# Side chains at the interface of a minibinder and a MarR-type protein

The target is an HTH marR-type domain-containing protein from Alphaproteobacteria.

Target sequence: MARLRQPLTLDEKLCFSLYGASMAVGRTYKPILDRLGLTYPQYLVLSVLWERDGMGIGAIAERLDLEPSTVTPLVKRLEASGFVTRRRNPADERQVTATLTESGRAMSEESACLGTALVSGSGLTMDQLTALNREIRAFRAALAQSMAEMAQDG

Starting minibinder: MSLEEIFEEAVEEARSIAEKLLGVDFDEFERLLVRAFERVSAEADPDTDPREIFEAVGEEARREYGKLSSFIADYLKDFFIAAADDLVEEAEQ

In silico complex, binder last:
């Protein structure tokens, strides 16, 4: 088992850097999301539906890497706010789909300012943000694969 | 169900989801929810829609918790309010 001979400084701790970055994005997004009447997880659910409308709760959950029981309350909140409607599948009442309302579809354009806020607030170009996102996604995937291999070996 | 009974059950439902699915310790958020509930319910008019009360409770707890983890705080708020809204609807039937 490898050990560091000198402790990493706080700035060298990737775990703290990721934690801090997440908090900074959240603080940047919150005033905008408040004006839009959304929480961040609600915005994520809408983002999935903007890619493909009329999705089942399970499919939304899979796209977000969440459990269906996590997504159900988010969709209910979006329905209460008038951004989606829920429909039961007549062939299988356990299957519920979420479909955007006109307001829910319009929110896609209104939410574009979130991305603009990251660009202006960070001072990074879109290319730099895209490259950063690619690295973060690769890091996340590698950790997920490592955990899966550990479970198989246990 | 009384307002307090709905609150307590909604907290339990939100805790179950948060701990099972996000792996977070719900104790701090619950403490914030309890404090917010005591303040908000004491200030509310008797005829206030319970949904408005629980929305305010969730937002106050989220605001305090979100100083440490704003994205997680949003999940915890949504879990609590969704559970409370369901229980209010059930009680109205």
């Amino acid at each position: 088992m490898a050990r560091l001979r000198q402790p990493l400084t706080l700035d060298e701790k990737l775990c703290f850097s990721l934690y801090g970055a997440s908090m900074a994005v959240g603080r940047t997004y919150k005033p905008i999301l408040d004006r839009l009447g959304l929480t961040y997880p609600q915005y994520l659910v809408l983002s999935v539906l903007w890619e493909r409308d009329g999705m089942g709760i399970g499919a939304i959950a899979e796209r977000l890497d969440l459990e269906p029981s996590t997504v159900t309350p988010l969709v209910k909140r979006l329905e209460a706010s008038g951004f989606v409607t829920r429909r039961r599948n007549p062939a299988d009442e356990r299957q519920v789909t979420a479909t955007l309302t006109e307001s829910g579809r319009a929110m896609s354009e209104e939410s574009a300012c979130l991305g603009t806020a990251l660009v202006s607030g960070s001072g990074l170009t879109m290319d730099q943000l895209t490259a950063l996102n690619r690295e973060i996604r690769a890091f996340r995937a590698a950790l997920a694969q490592s955990m899966a291999e550990m479970a198989q070996d246990g | 169900m009384s307002l307090e009974e709905i609150f307590e059950e909604a907290v339990e439902e939100a805790r179950s989801i948060a701990e099972k699915l996000l792996g977070v310790d719900f104790d701090e958020f619950e403490r914030l929810l309890v404090r917010a509930f005591e303040r908000v319910s004491a200030e509310a008019d008797p005829d206030t829609d319970p949904r408005e009360i629980f929305e305010a409770v969730g937002e106050e707890a989220r605001r305090e918790y979100g100083k440490l983890s704003s994205f997680i705080a949003d999940y915890l708020k949504d879990f609590f309010i969704a559970a409370a809204d369901d229980l209010v609807e059930e009680a109205e039937q």

All structures and binding effects here are computed, and would need experiments to confirm them.

## Binder helix 1 and the middle of helix 4

Q: Tell me, what does L21->N in the starting binder do to affinity for the target?

A: It raises predicted affinity greatly. In helix 1, L21 rests against target E67, S69 and T70, all polar residues. Asparagine keeps the contact with E67 and forms hydrogen bonds to S69 and T70, while a backbone hydrogen bond from binder L68 to target Y19 is lost. The amide probably suits this patch because it can partner hydroxyl groups that leucine only covers. N21 is carried forward.

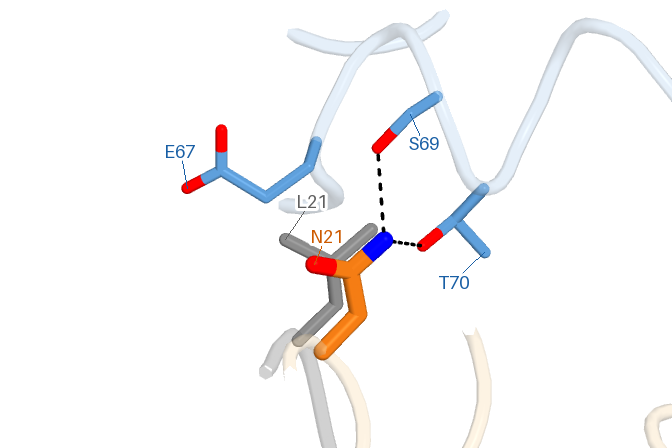
L21->N beside target E67, S69 and T70, with the old side chain in gray, the new one in orange and target residues in blue. The close-ups each come from a single predicted structure, whose polar contacts are dashed; some don't hold up in repeat predictions, and the text doesn't count them.

Q: Is binding enhanced when F79->I is added to this N21 design?

A: No, predicted binding is diminished. The F79 ring, in helix 4, lies against target T70 and P73, whereas isoleucine only grazes P73. Binder K77 also comes near target R77, a like charge. Both side chains are hydrophobic, so the likely problem is that the shorter, branched one cannot cover the same surface. F79 stays.

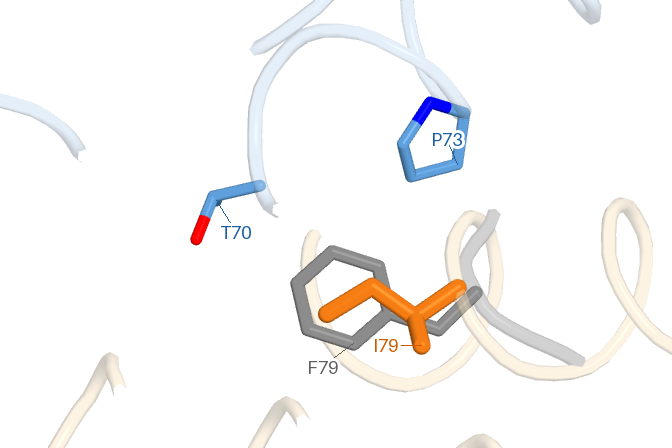
F79->I with target T70 and P73.

Q: Would you expect I81->Q to help this binder engage the target?

A: No, it is predicted to hinder engagement. I81, further along helix 4, leans on target R77. Glutamine keeps that contact and adds a hydrogen bond to it, so the contacts alone do not explain the loss. Perhaps the new bond gains little over those both groups could make with water. The binder keeps I81.

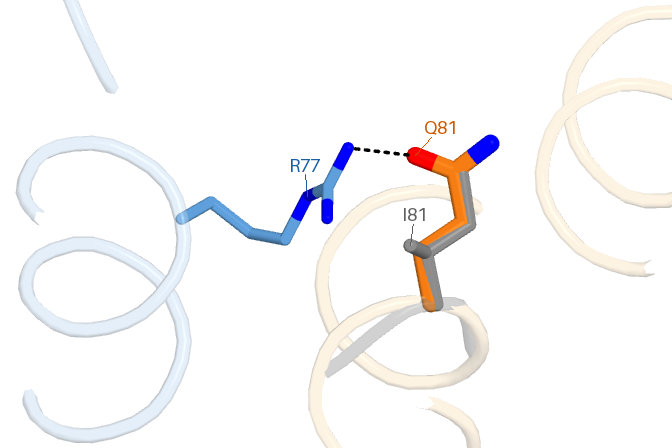
I81->Q next to target R77.

## Aromatic and acidic residues of helix 4

Q: What happens to affinity when Y75->L is introduced into the binder?

A: Predicted affinity falls. Y75 sits among target P41, L66, T70 and L74, and leucine reaches all of these except L66. Nearby, binder F71 shifts from target V25 and G26 toward P41 and L44. This suggests that the tyrosine both fills its own site and helps hold a neighbouring ring in place. Y75 is retained.

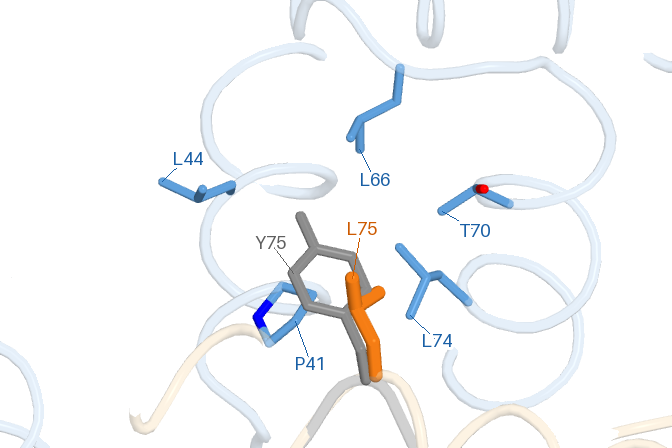
Y75->L among target P41, L44, L66, T70 and L74.

Q: Does F71->L confer improved recognition of the target?

A: No, predicted recognition worsens sharply. F71, near the start of helix 4, lies across target V25, G26 and Y40. Glycine has no side chain, so G26 leaves a shallow space on the target helix that a flat ring may cover especially well. The leucine design cannot be placed reliably on the target, so its contacts are unknown. F71 remains.

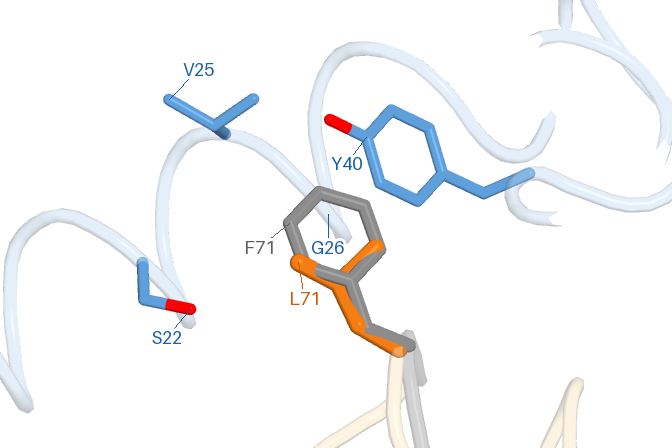
F71->L with target S22, V25, G26 and Y40.

Q: What does D78->Y do to the binder's affinity for the target?

A: It lowers computed affinity by a wide margin. From the middle of helix 4, D78 forms hydrogen bonds to target T39 and Q42 and touches target L74 and R77. The tyrosine design yields no trustworthy model of the complex. A plausible reading is that a bulky, neutral ring cannot stand in for a small acid in this snug polar site. D78 is kept.

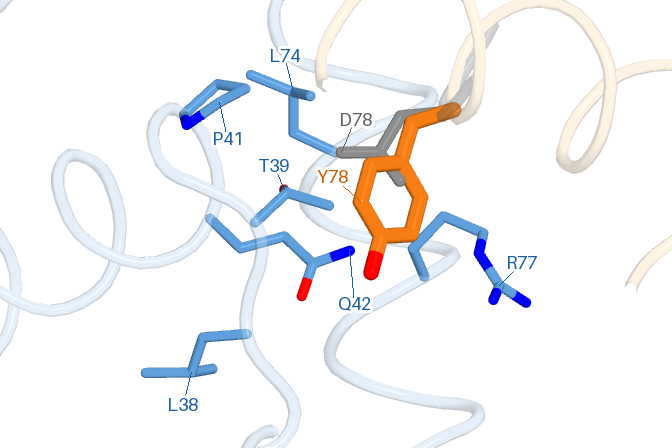
D78->Y laid onto the earlier design's pose, with target L38, T39, P41, Q42, L74 and R77.

Q: Is binding to the target enhanced by the Y75->R replacement?

A: No, predicted binding is greatly diminished. How this design would sit on the target is uncertain, so we can reason only from the tyrosine's largely nonpolar neighbours, target P41, L66, T70 and L74. Burying a charge there would probably be costly, which fits arginine faring worse than leucine. The best design so far still carries only L21->N.

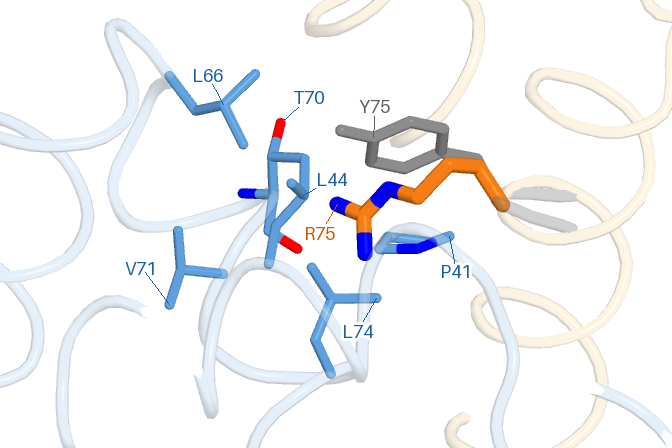
Y75->R laid onto the earlier design's pose, with target P41, L44, L66, T70, V71 and L74.

## Around the start of helix 4, and back to helix 1

Q: Would you expect S70->P to help the binder engage its target?

A: Yes, it is predicted to help a great deal. Binder S70 only brushes target G26 and R27, while proline settles against target M23 and G26. Proline disrupts the middle of a helix but is often welcome at its start, as here in helix 4. Its ring likely adds nonpolar contact and steadies the backbone, enough to outweigh a new approach of like charges between binder E59 and target D34. P70 joins N21 in the best design so far.

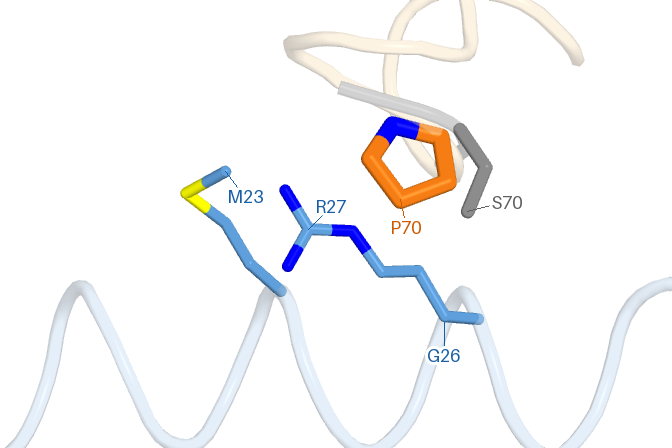
S70->P beside target M23, G26 and R27.

Q: What happens to affinity when N21->E is introduced into that design?

A: Modelled affinity falls. Glutamate still touches target E67 and forms a hydrogen bond to target S69, but it loses asparagine's bond to T70 and brings a negative charge close to E67. Taken with the leucine result, this suggests that the site prefers a side chain that is polar yet neutral. N21 stays.

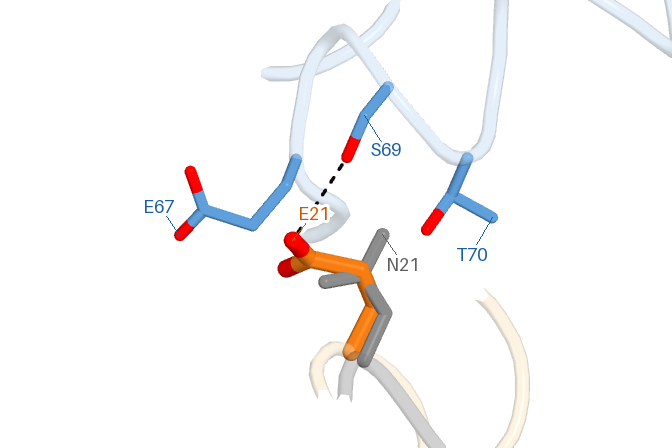
N21->E with target E67, S69 and T70.

Q: Does the binder recognise the target better with F71->S?

A: No, recognition is predicted to be far worse. Where phenylalanine spans target V25, G26 and Y40, serine makes only a glancing contact with Y40. Binder P70 also loses its contact with G26. So small a side chain presumably leaves this surface uncovered and loosens the end of the helix. The replacement is dropped.

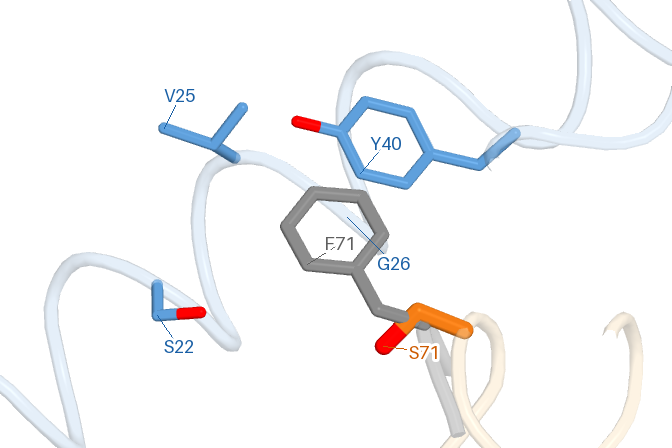
F71->S near target S22, V25, G26 and Y40.

Q: Tell me what F71->D does to affinity for the target.

A: It lowers predicted affinity steeply. Aspartate gives up the ring's contacts with target V25, G26 and Y40 and scarcely reaches target S22, and binder P70 again parts from G26. An aliphatic, a small polar and an acidic side chain all do much worse at this position, which points to a need for the ring's size and flat shape. F71 is kept.

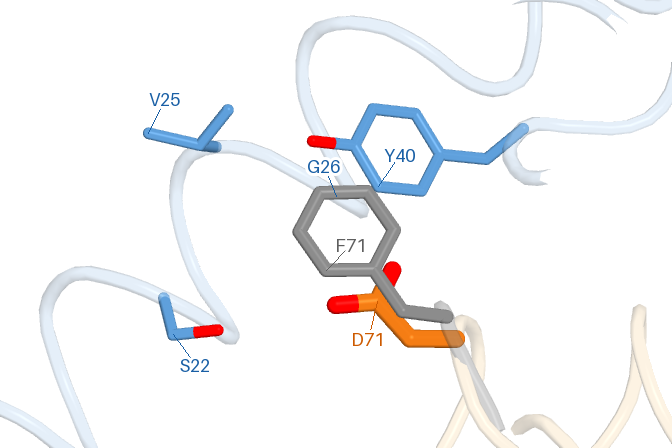
F71->D near target S22, V25, G26 and Y40.

Q: Is binding enhanced by S69->D in the binder?

A: Yes, predicted binding is enhanced. Binder S69, in the loop leading into helix 4, has no consistent contact with the target, while aspartate rests against target M23. It forms no salt bridge with the target, so charge pairing is not an evident cause. The added contact may help, and aspartate just ahead of a helix often stabilises its first turn, though that role is only an inference here. D69 is carried forward with N21 and P70.

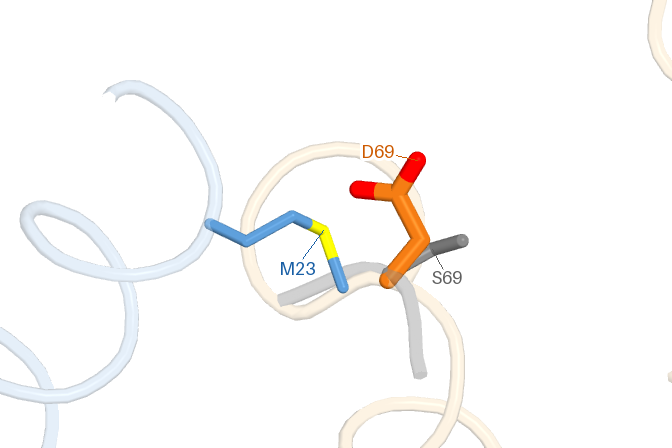
S69->D beside target M23.

## Along the face of helix 4

Q: Would you expect D74->L to help this binder engage the target?

A: No, it is expected to hinder engagement severely. Binder D74 touches target T39 and P41 and forms a hydrogen bond to the backbone of target Y40. Leucine lies against all of these residues but cannot make that bond. Salt bridges from binder R62 to target D34 and from binder D85 to target R77 also disappear, as does the contact of binder P70 with target G26. The bond to the backbone may therefore help align the wider interface. D74 remains.

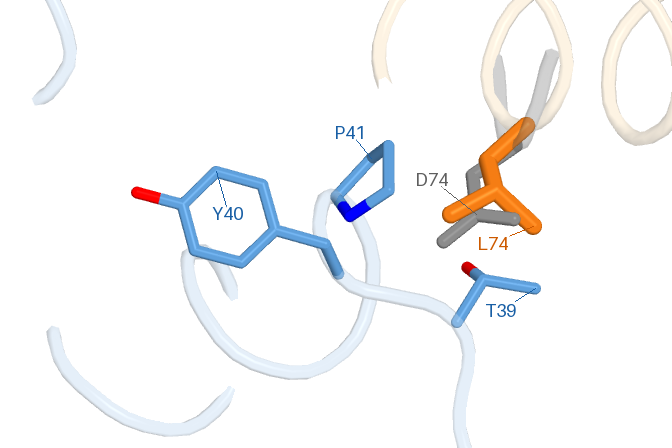
D74->L with target T39, Y40 and P41.

Q: What happens to affinity for the target when the binder takes on F79->Q?

A: Computed affinity falls a long way. Glutamine still touches target P73, and trades the ring's contact with target T70 for a hydrogen bond to that residue's backbone. Binder D78 also loses contact with target R77. The new bond apparently cannot repay the loss of a broad nonpolar face, and F79 stays.

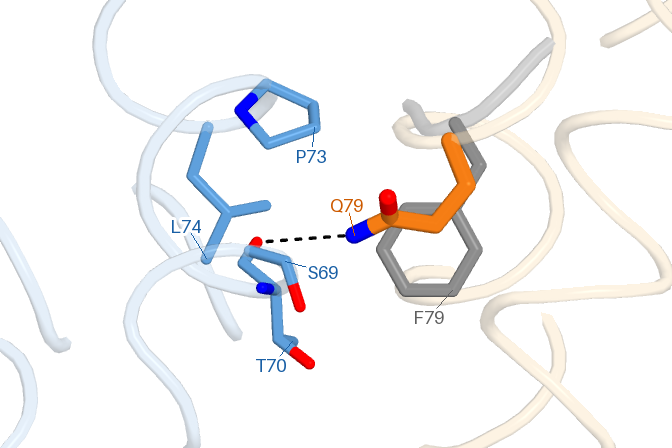
F79->Q with target S69, T70, P73 and L74.

Q: Does F79->Y confer improved recognition of the target?

A: No, predicted recognition is far worse. Tyrosine meets target T70 and P73 just as phenylalanine does, so its own contacts do not explain the result. Nearby, however, binder N21 loses its hydrogen bond to target T70, and binder Y75 loses touch with the same residue. The added hydroxyl may disturb the way these side chains fit around T70. F79 is retained.

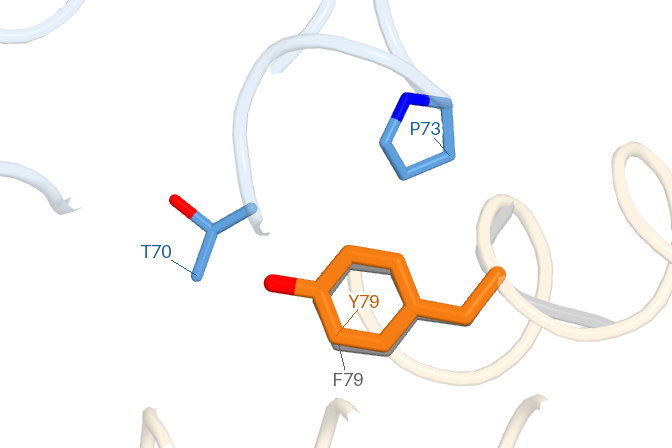
F79->Y with target T70 and P73.

## The whole interface

The best design overall carries L21->N + S69->D + S70->P. It is predicted to bind far better than the starting design, and its interface is modelled with confidence.

Final sequence: MSLEEIFEEAVEEARSIAEKNLGVDFDEFERLLVRAFERVSAEADPDTDPREIFEAVGEEARREYGKLDPFIADYLKDFFIAAADDLVEEAEQ

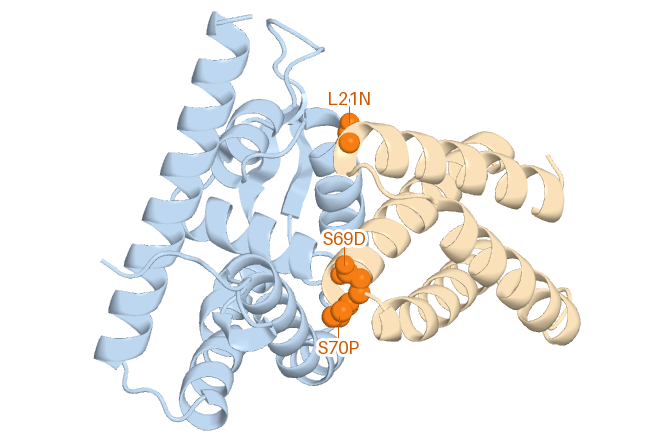
The final complex, with the target in pale blue, the binder in pale orange and the side chains that differ from the start as orange spheres.

The predictions favor a binder whose helix 4 presents aromatic rings interspersed with small acids. Binder F71 covers target V25, G26 and Y40, binder Y75 fits among target P41, T70 and L74, and binder F79 lies on target T70 and P73. Between the rings, D74 forms a hydrogen bond to the backbone of target Y40, and D78 bonds to target T39 and Q42.

Around this core, the predictions favor a neutral amide at binder position 21 to partner target S69 and T70, aspartate at 69 and proline at 70 against target M23, and isoleucine over glutamine at 81.

They argue against smaller or nonaromatic side chains at binder positions 71, 75 and 79, and against even an added hydroxyl at 79. They also disfavor leucine at 74, a bulky ring at 78, and a negative charge at 21, where the binder faces target E67.